# Side-chain swaps in a minibinder for a rhodanese domain-containing protein

The target is a rhodanese domain-containing protein from Coccinellidae.

Target sequence: MLSASFNRLVRLQNRVMSTLVSTFQDVRSAKSKNILVIDVREPQELQETGQIEGSVNIPVDVLEQVFSNFSTEKFKSVYGENKPDFDTPMIVSCRSGKRSLLSQDILKKLGYKNVSNYSGGWLDWEKNINQN

Starting binder: MEEEREAKLERLRKSPVIKHFVYKHLAAPEPDFEAFEKDLREVAREELERLREKEGASPELGRELRRLIMEEYRELVEKFQ

A model of the two together, with the target as the first chain:
């Protein structure tokens, strides 16, 4: 029985997932790969700047309630996207990386294992799409 | 025009602020229709004011917007209770 090795692997896996980072290209390609991008900024920010194409807006303050309380059917009806299961990859984004890092930790606490942080956020997105 | 009015209502109803307002209330443990309706008056007013200089808005548009949002919220609550 490899329980001690298993526990070490689980701890290492958790550490890697809490620091998982996505790039501009990862986010740009997310829709075609069926990877949900969550914009955790406040809705007023999206009205002022726009939003990453294909992303859903779930501000930090409601993130735990939504992922804890919405059934798969309710989530799809409300956000138009499939609710990720615990192993399904997803990307969180905000303006500059701080709120998305917090959001990554919130979702990890709820049991979501494949949450990456777009650490550059909207600032990086805007810079990259304007240079094309 | 009825098509232009319907398009304005659709844009307002789909705004990030209105969508988040509805979804925040849906995430609460218990529905509170009285609180929702009270808060909706302020949120809808703010959204109409935000868009006034860009697209124009009327008091009739505001009343219709609130009616549509209230109807949507009631339907979602009933569907997922």

All structures and binding changes described here come from computation, and none is a laboratory measurement.

## Along the binder's second helix

What does Ala27→Gln do in helix 2 of the binder?

Prediction: Binding is expected to weaken sharply. Alanine rests against the target's Gln65 and Phe70, whereas the glutamine variant cannot be placed reliably on the target. A polar amide may be a poor neighbour for that aromatic ring.

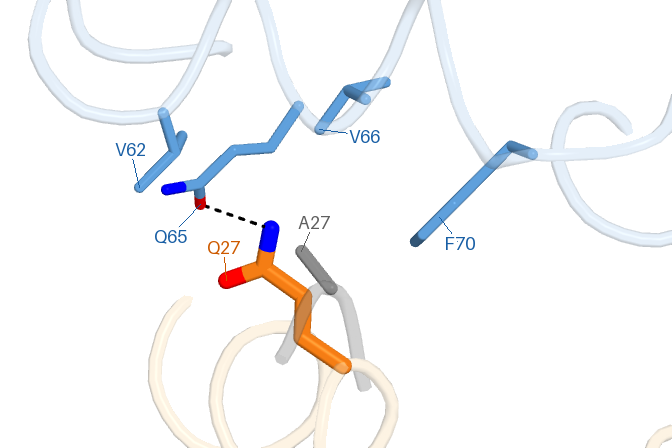
Ala27→Gln, with the old side chain in gray, the new one in orange, and target residues Val62, Gln65, Val66 and Phe70 in blue. Throughout, dashed lines are the polar contacts of just the one model drawn; only those that persist from model to model count as bonds in the text.

What about Ala27→Leu at the same position?

Prediction: Computed affinity increases, and this variant becomes the working design. Leucine keeps alanine's contacts and also reaches the target's Val62 and Val66. Its larger nonpolar side chain probably fills a hydrophobic patch that alanine only partly covers.

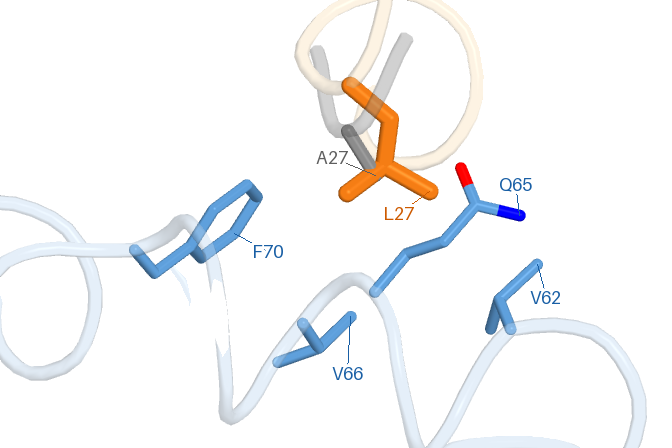
Ala27→Leu beside target residues Val62, Gln65, Val66 and Phe70.

How does His20→Thr fare, two turns back along the helix?

Prediction: The swap weakens modelled binding, so histidine stays. Its ring lies against the target's Pro43, Pro59 and Val62. Threonine retains the prolines and adds a hydrogen bond to target Asn57, but loses Val62. The new bond apparently cannot make up for the reduced packing.

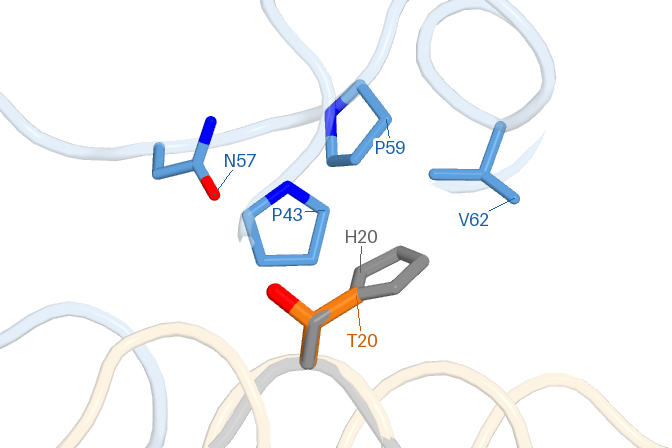
His20→Thr with target residues Pro43, Asn57, Pro59 and Val62.

## The first and second helices

Does Glu4→Ser in the binder's first helix make a difference?

Prediction: Computed affinity hardly moves, and Glu4 is retained. Neither side chain makes a lasting contact with the target.

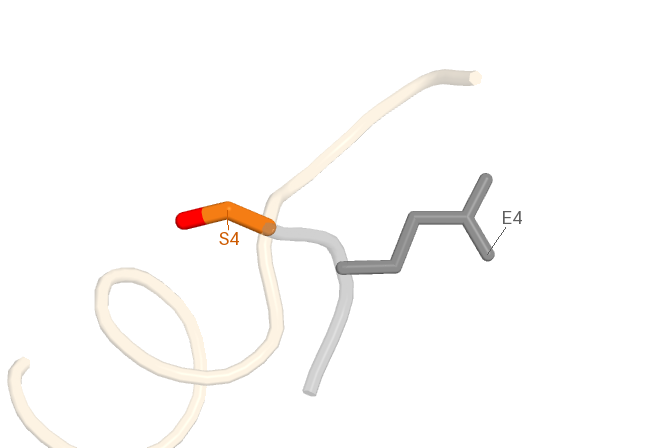
Glu4→Ser, with no target residue close enough to draw.

What happens with Lys24→Arg in helix 2?

Prediction: Expected binding stays about the same, and the working design keeps lysine. Lysine leans on the target's Val62, while arginine preserves the positive charge but only grazes that valine. This particular contact seems to contribute little.

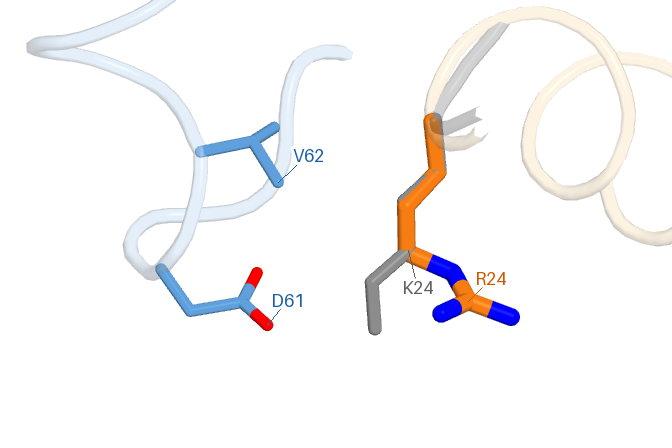
Lys24→Arg near target residues Asp61 and Val62.

## The second and third helices

What is the effect of Glu47→Gln in the binder's third helix?

Prediction: Modelled affinity increases, and the swap joins Leu27 in the working design. Both side chains hydrogen-bond to the target's Gln47, which happens to share their number. Binder Pro16 meanwhile loses its contact with that target residue. A neutral amide may be easier to bury than a charged carboxylate, but the contacts alone do not explain the gain.

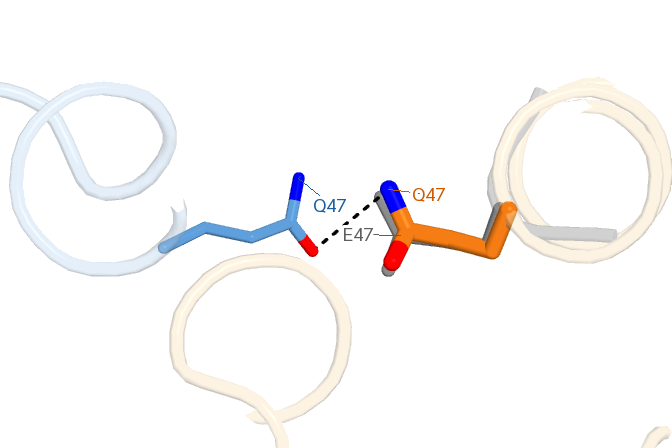
The binder's Glu47→Gln swap opposite the target's Gln47.

With that change in place, what does Leu27→Ala do in helix 2?

Prediction: Computed affinity decreases steeply, so leucine stays. Alanine still touches the target's Gln65 and Phe70 and forms a backbone hydrogen bond to its Asn69, but gives up Val62 and Val66. Contacts around target Gln44 and Gln47 also shift. The reversal supports the idea that covering the valines matters.

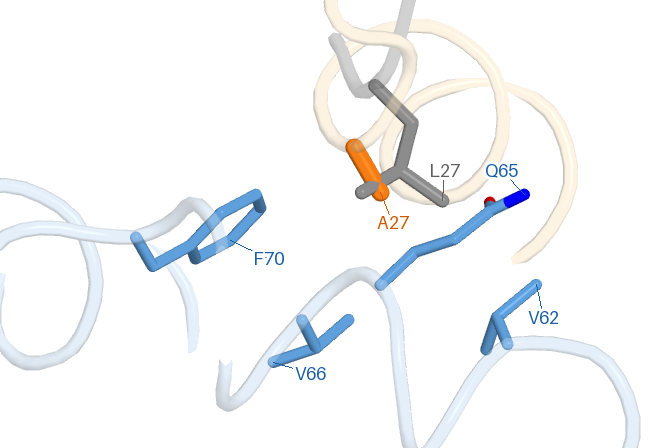
Leu27→Ala with target residues Val62, Gln65, Val66 and Phe70.

How does the binder respond to Pro16→Gly at the start of helix 2?

Prediction: This variant is expected to bind far more weakly and is set aside. Proline nestles against the target's Pro43 and Leu46, but with glycine no dependable binding arrangement emerges. Removing the ring may cost both nonpolar surface and backbone rigidity.

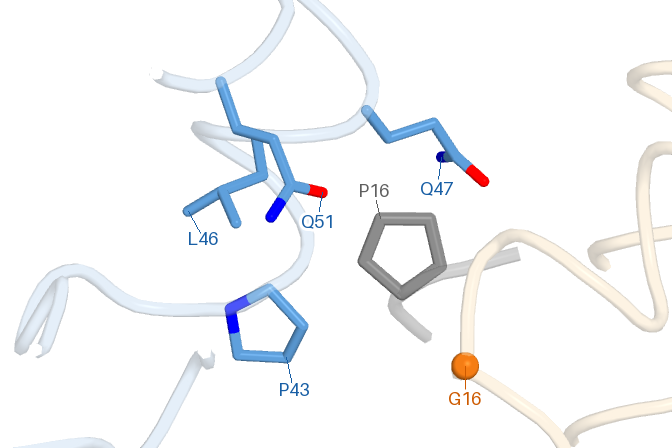
Pro16→Gly laid onto the working design's pose, with target residues Pro43, Leu46, Gln47 and Gln51.

## The two ends of the binder

What does Glu4→Ser in helix 1 do now that the binder carries Gln47?

Prediction: Modelled affinity is again essentially unchanged, and Glu4 stays. Position 4 still has no steady partner. Elsewhere, binder Ser15, Pro16 and Val17 gain contacts with target Gln47 while binder Arg50 stops packing against it, with no apparent net benefit.

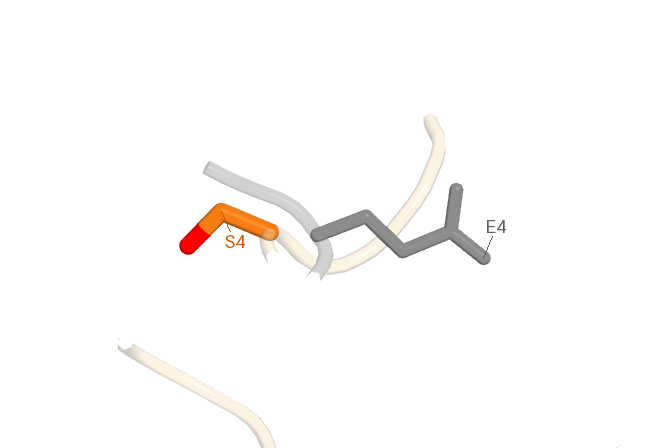
Glu4→Ser in the updated working design, with no target residue near enough to show.

And Phe80→Glu, near the end of helix 4?

Prediction: The swap greatly weakens computed binding and is dropped. Phenylalanine lies across the target's Glu73, Lys74 and Ser77. Glutamate keeps only Lys74, forming a salt bridge with it, and binder Leu26 gains packing against the same lysine. A broad ring appears to suit this surface better than a charge pair, even though the target residues are polar.

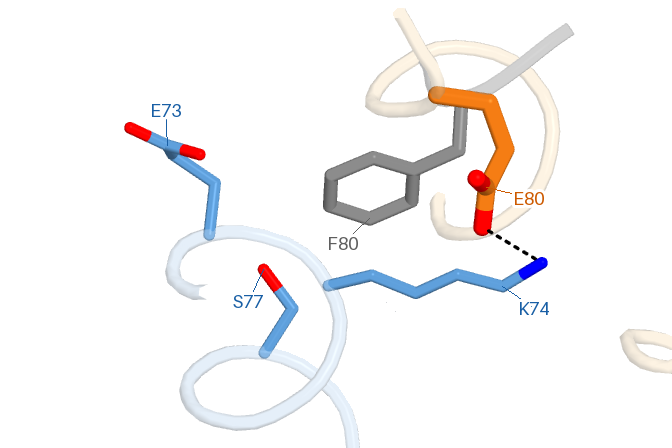
Phe80→Glu beside target residues Glu73, Lys74 and Ser77.

## Helix 2, its leading loop and helix 4

What comes of Ser15→His in the loop before helix 2?

Prediction: There is a large decrease in expected affinity, so serine remains. Serine only brushes the target's Gln47, whereas histidine both presses against it and hydrogen-bonds to it. These added contacts do not account for the loss, though the loop may accommodate a bulky ring poorly.

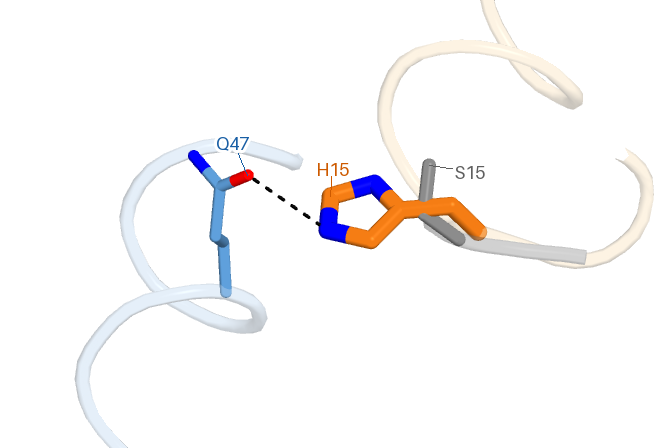
Ser15→His next to the target's Gln47.

How does Leu27→Ile compare in helix 2?

Prediction: Computed binding holds level, and leucine is kept. Isoleucine meets the same target residues, Val62, Gln65, Val66 and Phe70. Together with the alanine and glutamine variants, this suggests that nonpolar bulk matters more here than exact branching.

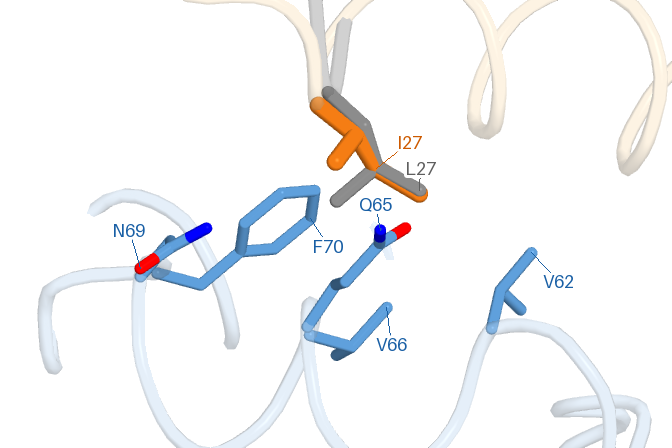
Leu27→Ile among target residues Val62, Gln65, Val66, Asn69 and Phe70.

Does Arg63→Lys in helix 4 change anything?

Prediction: Modelled affinity is much the same, and Arg63 remains. The swap conserves charge, and neither residue engages the target consistently.

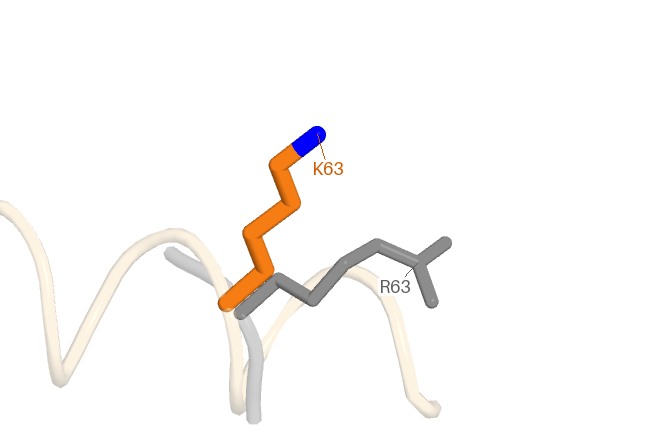
Arg63→Lys, with no target residue within drawing range.

What does His20→Lys do in helix 2?

Prediction: Binding is expected to weaken greatly, so histidine is retained. Its contacts with the target's Pro43, Pro59 and Val62 give way to an uncertain placement of the binder. Since threonine also falls short, a compact, flat ring may fit this site better than either a short branch or a long, charged chain.

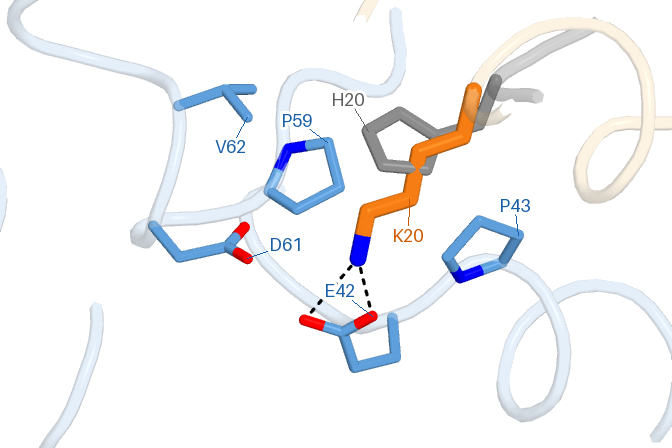
His20→Lys with target residues Glu42, Pro43, Pro59, Asp61 and Val62.

## Position 50 on the third helix

What follows from reversing a binder charge with Arg50→Glu?

Prediction: Computed affinity shows little change, and the swap is not adopted. Arginine lies against target Gln47 and hydrogen-bonds to its backbone, while glutamate has no stable contact. Binder Ser15 and the Val17 backbone gain hydrogen bonds to that same glutamine, and binder Pro16 settles against it, which may compensate.

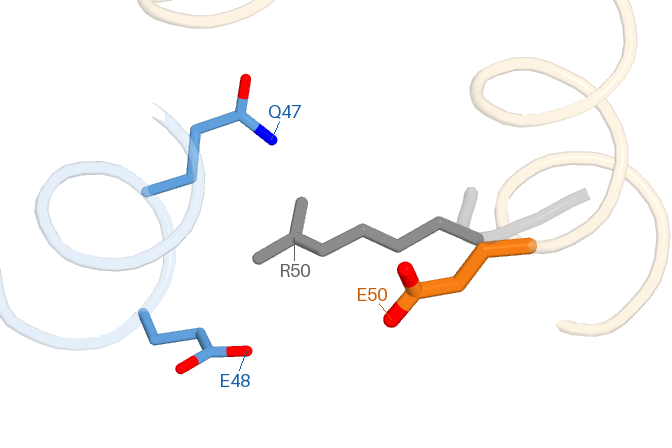
Arg50→Glu near target residues Gln47 and Glu48.

What about a neutral side chain, with Arg50→Gln?

Prediction: Expected binding is again about equal, leaving arginine in place. Glutamine trades arginine's contacts with target Gln47 for a hydrogen bond to target Gln44, and binder Ser15, Pro16 and Val17 pick up the same contacts as in the glutamate variant. Position 50 seems to need no particular charge.

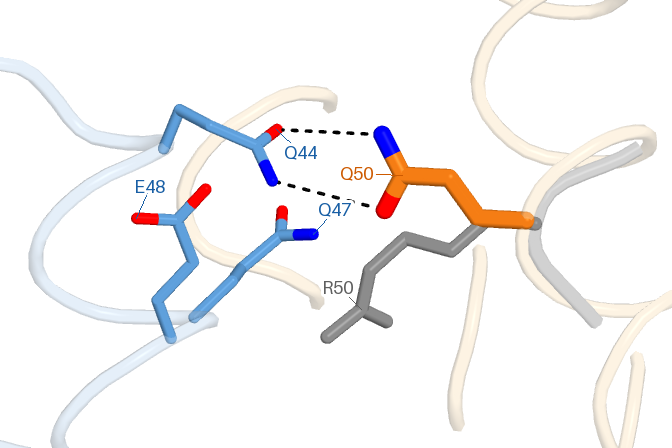
Arg50→Gln with target residues Gln44, Gln47 and Glu48.

## What this target wants from a binder

The best design overall carries Ala27→Leu and Glu47→Gln. Its predicted affinity is far higher than the starting binder's, and its interface is modelled with confidence.

Final binder: MEEEREAKLERLRKSPVIKHFVYKHLLAPEPDFEAFEKDLREVAREQLERLREKEGASPELGRELRRLIMEEYRELVEKFQ

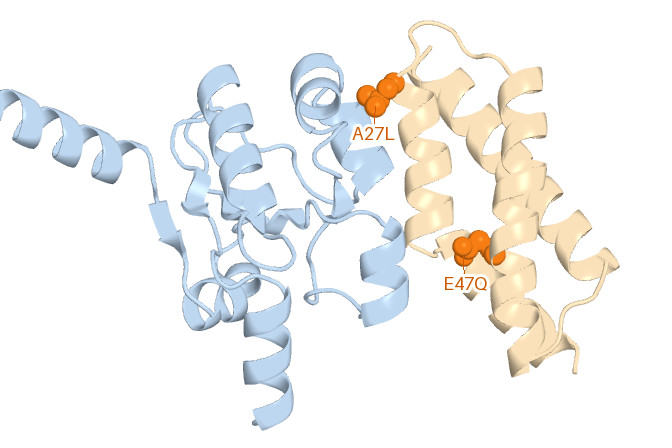
The final complex, with the target in pale blue, the binder in pale orange and the changed side chains, Leu27 and Gln47, as orange spheres.

The predictions favor an interface built around the binder's second helix. Position 27 does best with leucine or isoleucine covering the target's Val62, Val66 and Phe70. Binder His20 suits the target's Pro43, Pro59 and Val62, and binder Pro16 suits its Pro43 and Leu46. The binder's Val17, Tyr23 and Leu26 also make contact, but their preferences are untested.

Beyond that helix, the predictions favor phenylalanine at binder position 80, glutamine over glutamate at 47, and serine over histidine at 15. Binder positions 4, 24, 50 and 63 tolerate the swaps tried.

The changes to avoid, by these predictions, are a small or polar residue at 27, glycine at 16, threonine or lysine at 20, and glutamate at 80. At positions 20, 27 and 80, a new hydrogen bond or salt bridge appears to be a poor trade for close side-chain packing.